User: How can a nanobody grip a largely helical patch where hydrophobic side chains sit among charges of both signs? The target is a helix-turn-helix domain-containing protein from Flavobacteriaceae.

Target: MQVICLESEALYQLVDKVVERIKEKKEVVQDKWLSPKEAMDILRITSKTTLQNLRDKDEIRFSQPTAKKVLYDRDSLYDYLERNAQNAS

Starting nanobody: QVQLQESGGGLVQAGGSLRLSCAASGISSSAPLDAWYRQTPGKQRERIAIIFSNGRTKYVDSVKGRFTISRDDAKNTMYLQMNSLIPEDTAVYYCNLAFIEEDGIRHFWGRGTQVTVSS

Co-folded model of the target and the binder:
Amino acid sequence: MQVICLESEALYQLVDKVVERIKEKKEVVQDKWLSPKEAMDILRITSKTTLQNLRDKDEIRFSQPTAKKVLYDRDSLYDYLERNAQNAS
Amino acid sequence: QVQLQESGGGLVQAGGSLRLSCAASGISSSAPLDAWYRQTPGKQRERIAIIFSNGRTKYVDSVKGRFTISRDDAKNTMYLQMNSLIPEDTAVYYCNLAFIEEDGIRHFWGRGTQVTVSS
């Protein structure tokens, strides 16, 4: 019977790096980029034309990995709202 | 037509509390950003608290820890709970709703409610 002891700082460091990469990926996807529906819910708009106008005017940050898929930077939506509240007459 | 009505202002001694309300009518949905402002004579209106559609809030340093903004979407009403009031909080308080339209942001203002804090 052979007992194998696996005590390696390198192994623990590798596992930690893998966990860190998984957390970074998960955090970015869940915390930052929103679907069009999620963006419209935060902005309280019902028209995709209004959302398109915001993109066209560069008022909010978005990513378009394909011609048919658009994702929105969540923090940019809050920044847009806050910026425009500052300019309230 | 959108109308905002502030209430809850008045005279209060230092250290006291007030709760301001802002009732909105004529809206079909809650705004993506609600705010409270205050203004003293000779100064510009200062935004002191905001609340986003997801419940996130921000405050200016002078009221942080003492004031709490909240809203009740079912009643279309926003609140400002003001605790540990000091004479420097004396001002006219205004509520503001901001809506996104196709051609920009549209703001609606209340008439304001006076808050006076005596020493």
């Amino acid at each position: 019977m052979q007992v194998i002891c696996l005590e390696s700082e390198a192994l623990y460091q590798l596992v930690d790096k893998v966990v860190e990469r998984i957390k970074e990926k998960k955090e970015v996807v869940q915390d930052k980029w929103l679907s069009p529906k999620e963006a419209m819910d935060i902005l309280r708009i019902t028209s995709k034309t209004t959302l398109q106008n915001l993109r066209d005017k560069d008022e909010i940050r978005f990513s378009q990995p394909t011609a048919k898929k658009v994702l929105y930077d969540r923090d940019s939506l809050y920044d847009y709202l806050e910026r425009n509240a500052q300019n309230a007459s | 037509q959108v109308q905002l009505q502030e209430s809850g202002g008045g005279l209060v001694q230092a250290g006291g509390s007030l709760r301001l309300s802002c009732a909105a009518s004529g809206i079909s949905s809650s705004a993506p950003l609600d705010a409270w402002y205050r203004q003293t004579p000779g100064k510009q209106r200062e935004r002191i608290a905001i609340i986003f559609s997801n419940g996130r809030t921000k405050y200016v340093d002078s009221v942080k820890g003492r004031f709490t903004i909240s809203r009740d979407d079912a009643k279309n009403t926003m609140y400002l709970q003001m605790n540990s009031l000091i004479p420097e909080d004396t001002a006219v308080y205004y509520c503001n709703l901001a809506f996104i339209e196709e051609d920009g942001i549209r703001h609606f203002w209340g008439r304001g409610t006076q808050v006076t804090v005596s020493s």

Expert: It has to cover the nonpolar surface while giving nearby polar groups partners. Initially, binder P32 and I100 rest on target L43 and L81, while binder R47 and K58 form salt bridges with target E82. All structures and binding effects here are computed, and only experiments could confirm them.

User: The first round makes the binder substitution P32D, in CDR1. What happens?

Expert: It scores far below the starting design. Proline lies against target L43, R44 and L81, whereas the aspartate variant cannot be placed reliably. A charge between two leucines is probably costly.

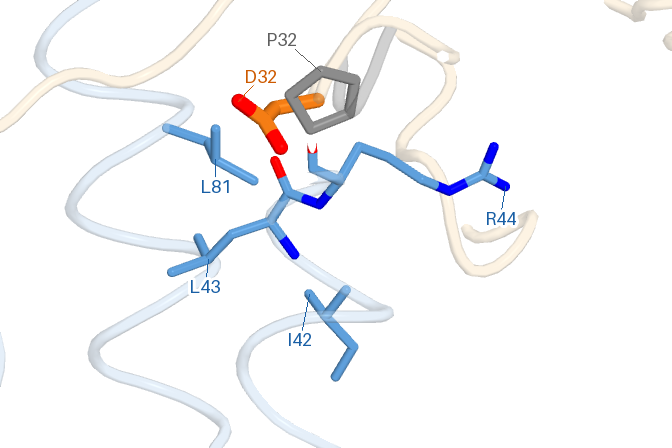
P32D overlaid on the earlier pose near target I42, L43, R44 and L81, with the old side chain gray, the new orange and target residues blue. The close-ups each come from a single predicted structure, whose polar contacts are dashed; the text follows the consensus of the predictions, so the two can differ.

User: What about I50K in CDR2?

Expert: It is computed to be unfavorable. Isoleucine rests against target E82. Lysine might seem a natural partner for that acid, but no dependable pose emerges, so the cause is unclear.

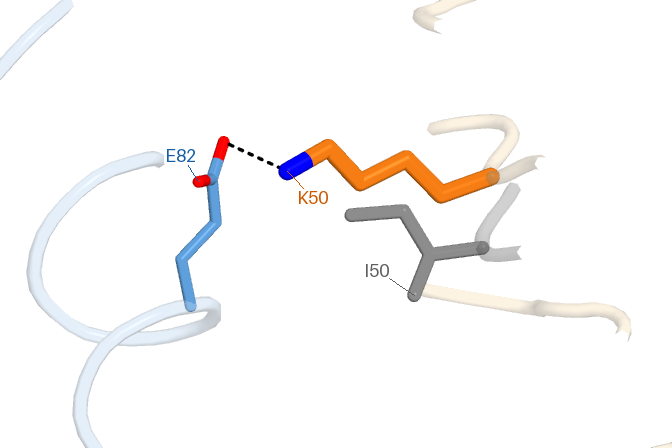
I50K beside target E82.

User: And S30R in CDR1?

Expert: It scores about level with the start, which remains the incumbent. Serine hydrogen-bonds to target R44, which arginine only grazes. Binder E102 loses a hydrogen bond too, but binder R71 no longer sits close to the like-charged R44, perhaps compensating.

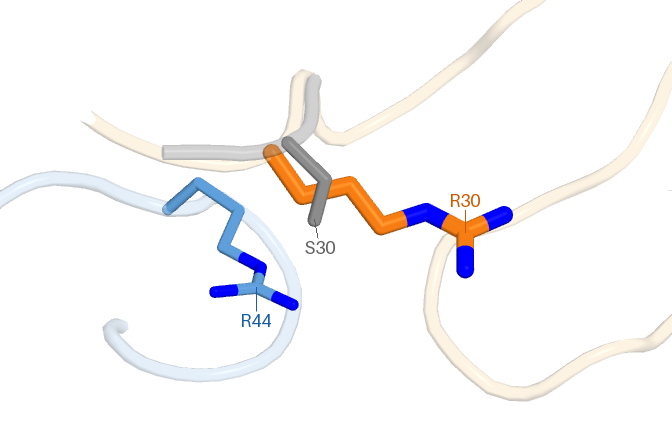
S30R near target R44, with the old binder overlaid on the new pose.

User: How does H107N in CDR3 fare?

Expert: It scores above the start and becomes the incumbent. Histidine hydrogen-bonds to the backbone of target N84 and touches A85 and A88; asparagine bonds to the A85 backbone instead, while binder Y37 loses its bond there. Among other shifts, binder I105 gains contact with target L81 and A85, so the smaller amide may let the loop settle closer.

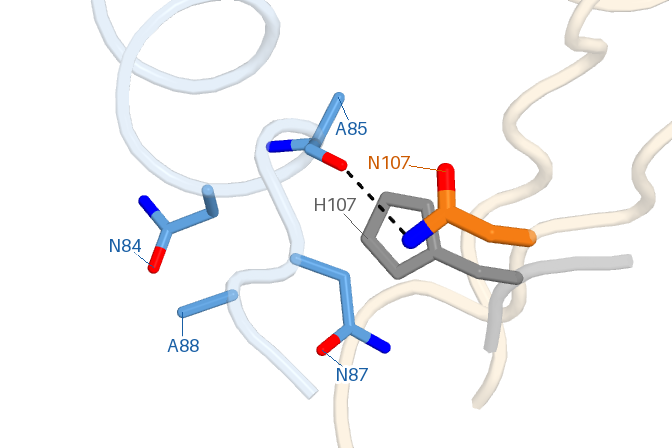
H107N with target N84, A85, N87 and A88.

User: What does P32R/N107R do?

Expert: The pair is computed to be strongly unfavorable. No reliable pose replaces the one with proline's packing and asparagine's backbone bond. Two long cations may fit poorly, though their effects cannot be separated.

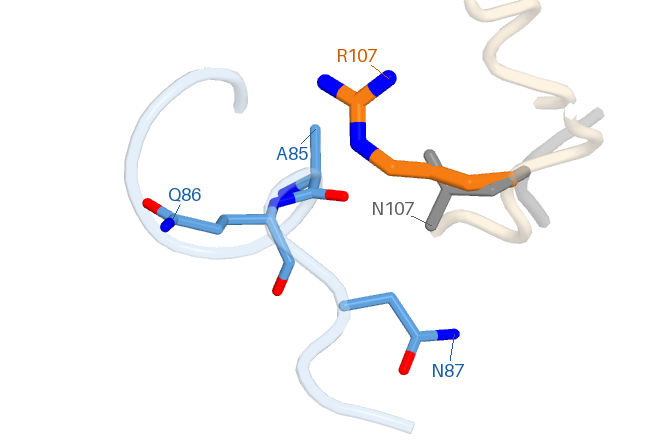
N107R overlaid on the earlier pose near target A85, Q86 and N87.

User: And N54D in CDR2?

Expert: This scores far above the incumbent and is carried forward with N107. Both side chains touch and hydrogen-bond to target Y78, so the contacts alone do not explain the gain. A carboxylate may accept a stronger hydrogen bond from tyrosine, or suit the positive charge of target R44.

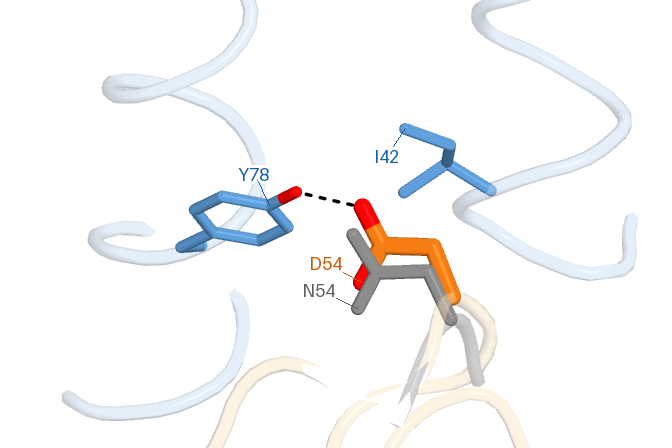
N54D beside target I42 and Y78.

User: What comes of L33V in CDR1?

Expert: It scores below the incumbent. Valine still touches target L81, as leucine does, but binder I105 loses its packing on target L81 and A85. Other contacts come and go, so the shorter, branched side chain may shift the overall fit.

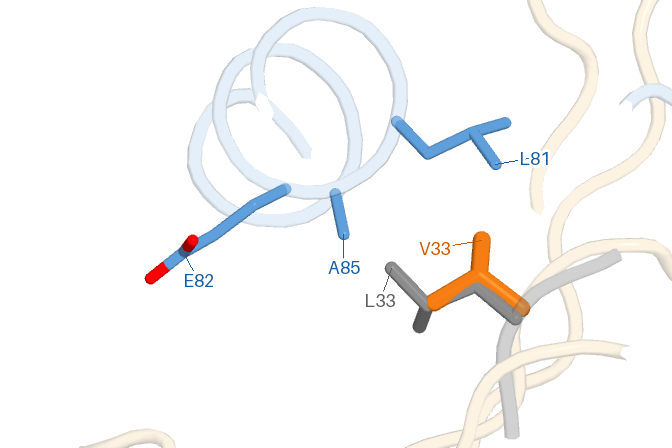
L33V with target L81, E82 and A85.

User: How about P32A/D54K?

Expert: Together they are computed to be unfavorable. Alanine keeps target L43 and L81 but loses R44. Lysine leaves target Y78 for I42 and a salt bridge with D41, bringing its charge near R44. Lost contacts and repulsion could both contribute, and neither substitution is tested alone.

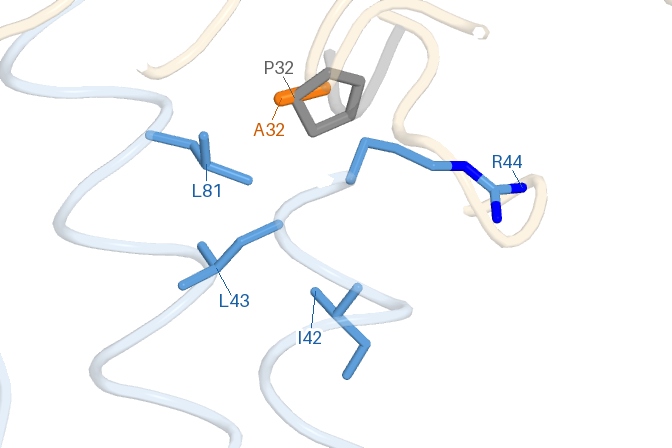
P32A with target I42, L43, R44 and L81.

User: What happens with F52Y in CDR2?

Expert: Tyrosine scores below phenylalanine. The ring stays on target Y78 but exchanges contact with L81 for packing and a hydrogen bond with E82. The nonpolar contact appears to be worth more.

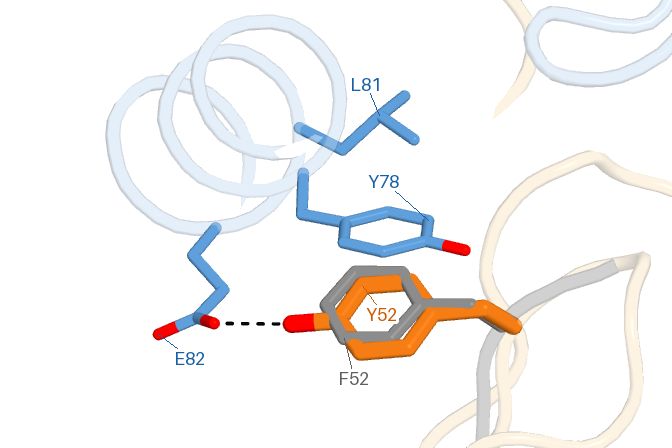
F52Y with target Y78, L81 and E82.

User: And R56Y/I100L, spanning CDR2 and CDR3?

Expert: This round is computed to be favorable, and both substitutions join the incumbent. Tyrosine keeps arginine's contact with target Y78, shedding both a salt bridge to D75 and a like-charge approach to R74. Leucine retains target L43, I45 and Y80 while trading L81 for T50. Either change could account for the gain.

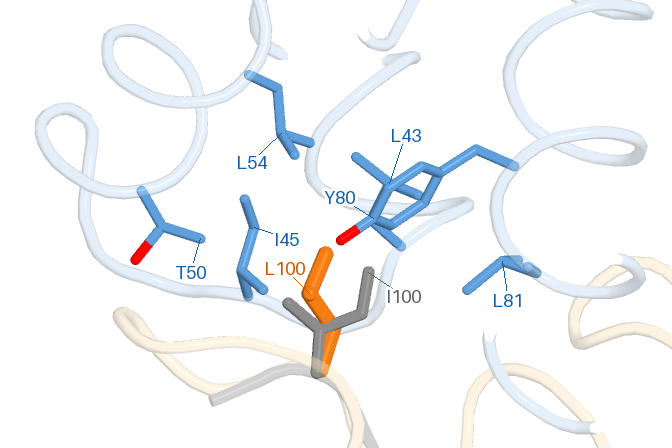
I100L among target L43, I45, T50, L54, Y80 and L81.

User: What does L100M do there?

Expert: It scores roughly the same, so leucine stays. Methionine also touches target L43, I45 and Y80, reaching L81 in place of T50. This patch seems to tolerate different nonpolar shapes of similar size.

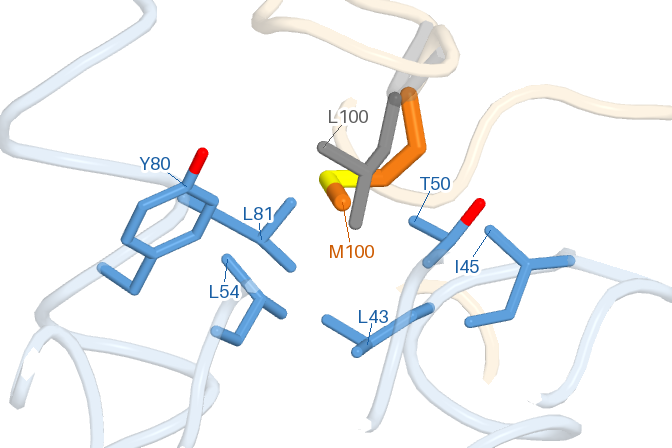
L100M among target L43, I45, T50, L54, Y80 and L81.

User: How does P32D fare in the current incumbent?

Expert: Again it is computed to be strongly unfavorable, with no trustworthy pose. The substitutions gained elsewhere apparently cannot offset putting a carboxylate where proline meets target L43 and L81.

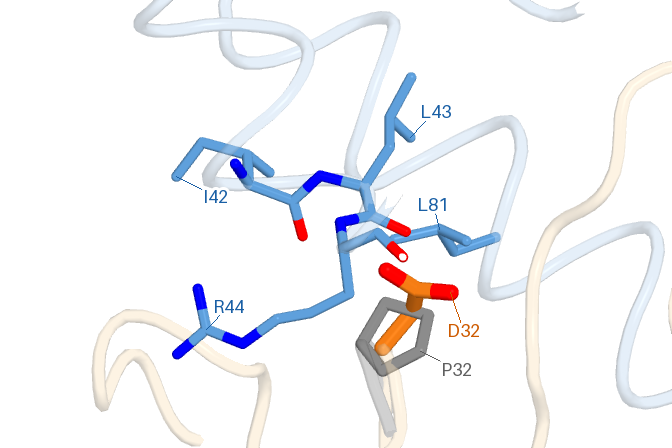
P32D overlaid on the earlier pose near target I42, L43, R44 and L81.

User: And an aromatic residue, with P32W?

Expert: That scores far below the incumbent. Proline's contacts give way to an uncertain placement, plausibly because the indole is too bulky for the space by target L43, R44 and L81.

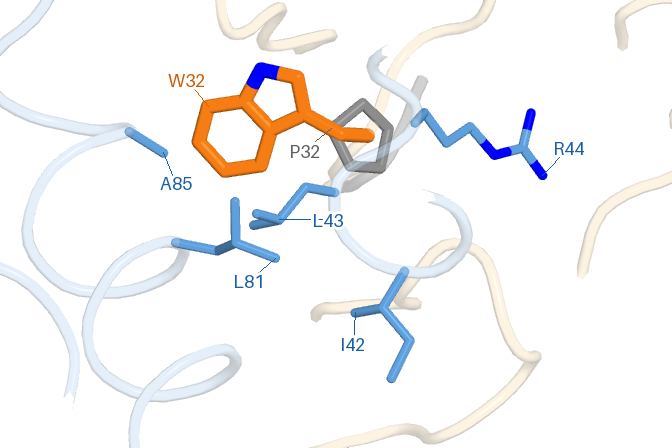
P32W with target I42, L43, R44, L81 and A85.

User: What about L33F next door?

Expert: It is computed to be highly unfavorable. Phenylalanine touches target L81, E82 and A85, just as leucine now does, and only binder I105's contact with target A88 disappears. That hardly explains so large a drop, although the rigid ring may strain the fit.

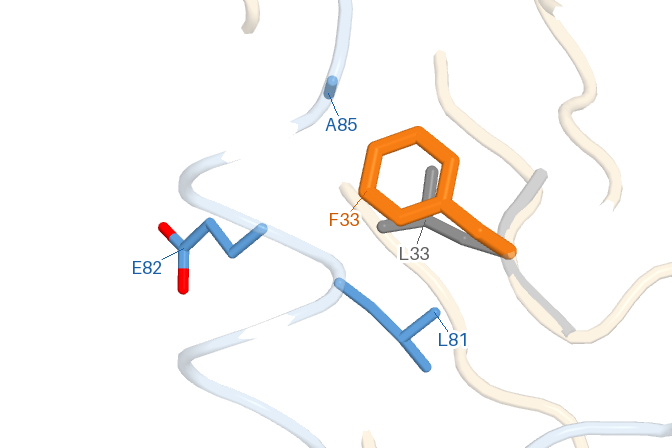
L33F with target L81, E82 and A85.

User: How does P32L turn out?

Expert: Leucine scores far below proline, and the variant has no convincing pose. Being nonpolar is apparently insufficient beside target L43 and L81; proline's compactness or its constraint on the loop may matter too.

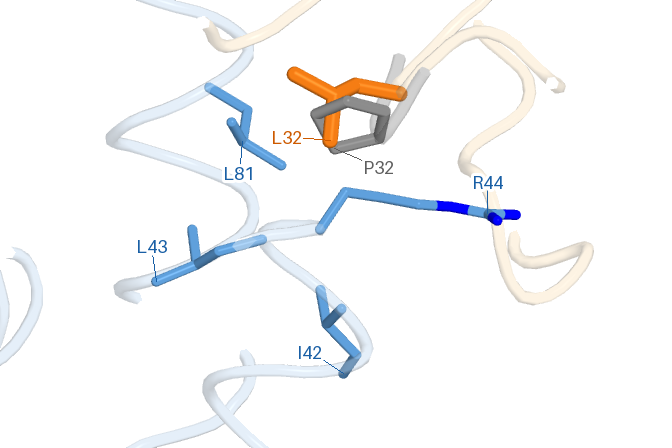
P32L overlaid on the earlier pose near target I42, L43, R44 and L81.

User: And P32W/N107W?

Expert: The combination scores far below the incumbent. Without a reliable pose, nothing can be identified that replaces proline's packing or asparagine's bond to target A85. P32W alone already causes a large drop, so the effect of N107W is unknown.

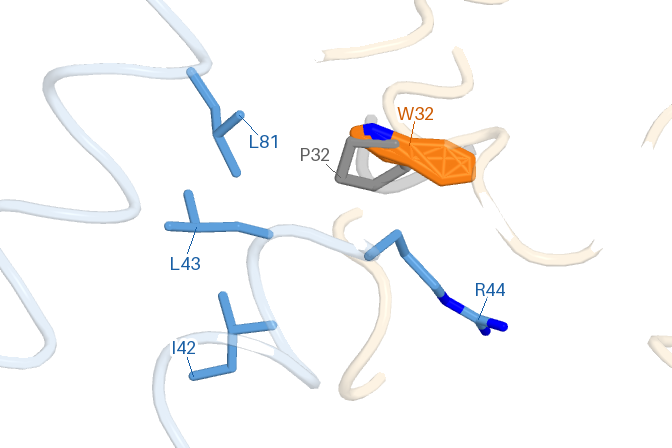
P32W with target I42, L43, R44 and L81.

User: Which design is best overall?

Expert: The one carrying N54D/R56Y/I100L/H107N, which scores far above the start and has a confidently predicted interface.

Final nanobody: QVQLQESGGGLVQAGGSLRLSCAASGISSSAPLDAWYRQTPGKQRERIAIIFSDGYTKYVDSVKGRFTISRDDAKNTMYLQMNSLIPEDTAVYYCNLAFLEEDGIRNFWGRGTQVTVSS

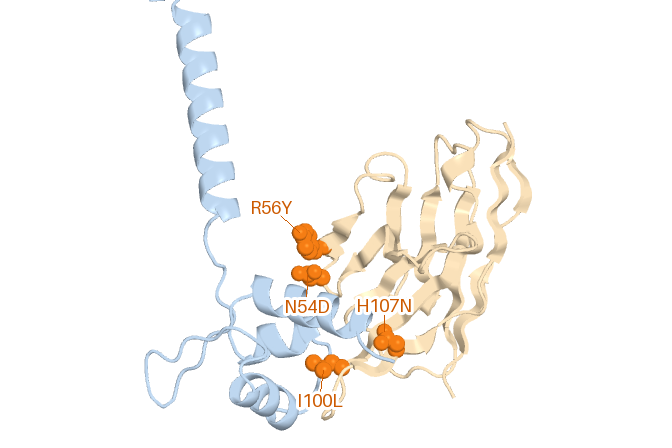
The final complex, with the target pale blue, the binder pale orange and side chains that differ from the start as orange spheres.

User: So what does this target want from a binder?

Expert: The predictions favor closely fitted nonpolar side chains around target L43, I45 and L81: proline at binder position 32, leucine at 33, phenylalanine at 52, and leucine or methionine at 100. Around these, they favor binder D54 hydrogen-bonding to target Y78, and a small amide at binder 107 bonding to the backbone of target A85. Binder Y56 also rests on Y78, though it is supported only as part of a pair. Binder R47 and K58 pair with target E82, but neither is varied.

The predictions disfavor charge or bulk at binder 32, valine or phenylalanine at 33, lysine at 50 and an added hydroxyl at 52. In these models, a new polar contact is no assurance of a gain when existing packing is given up for it.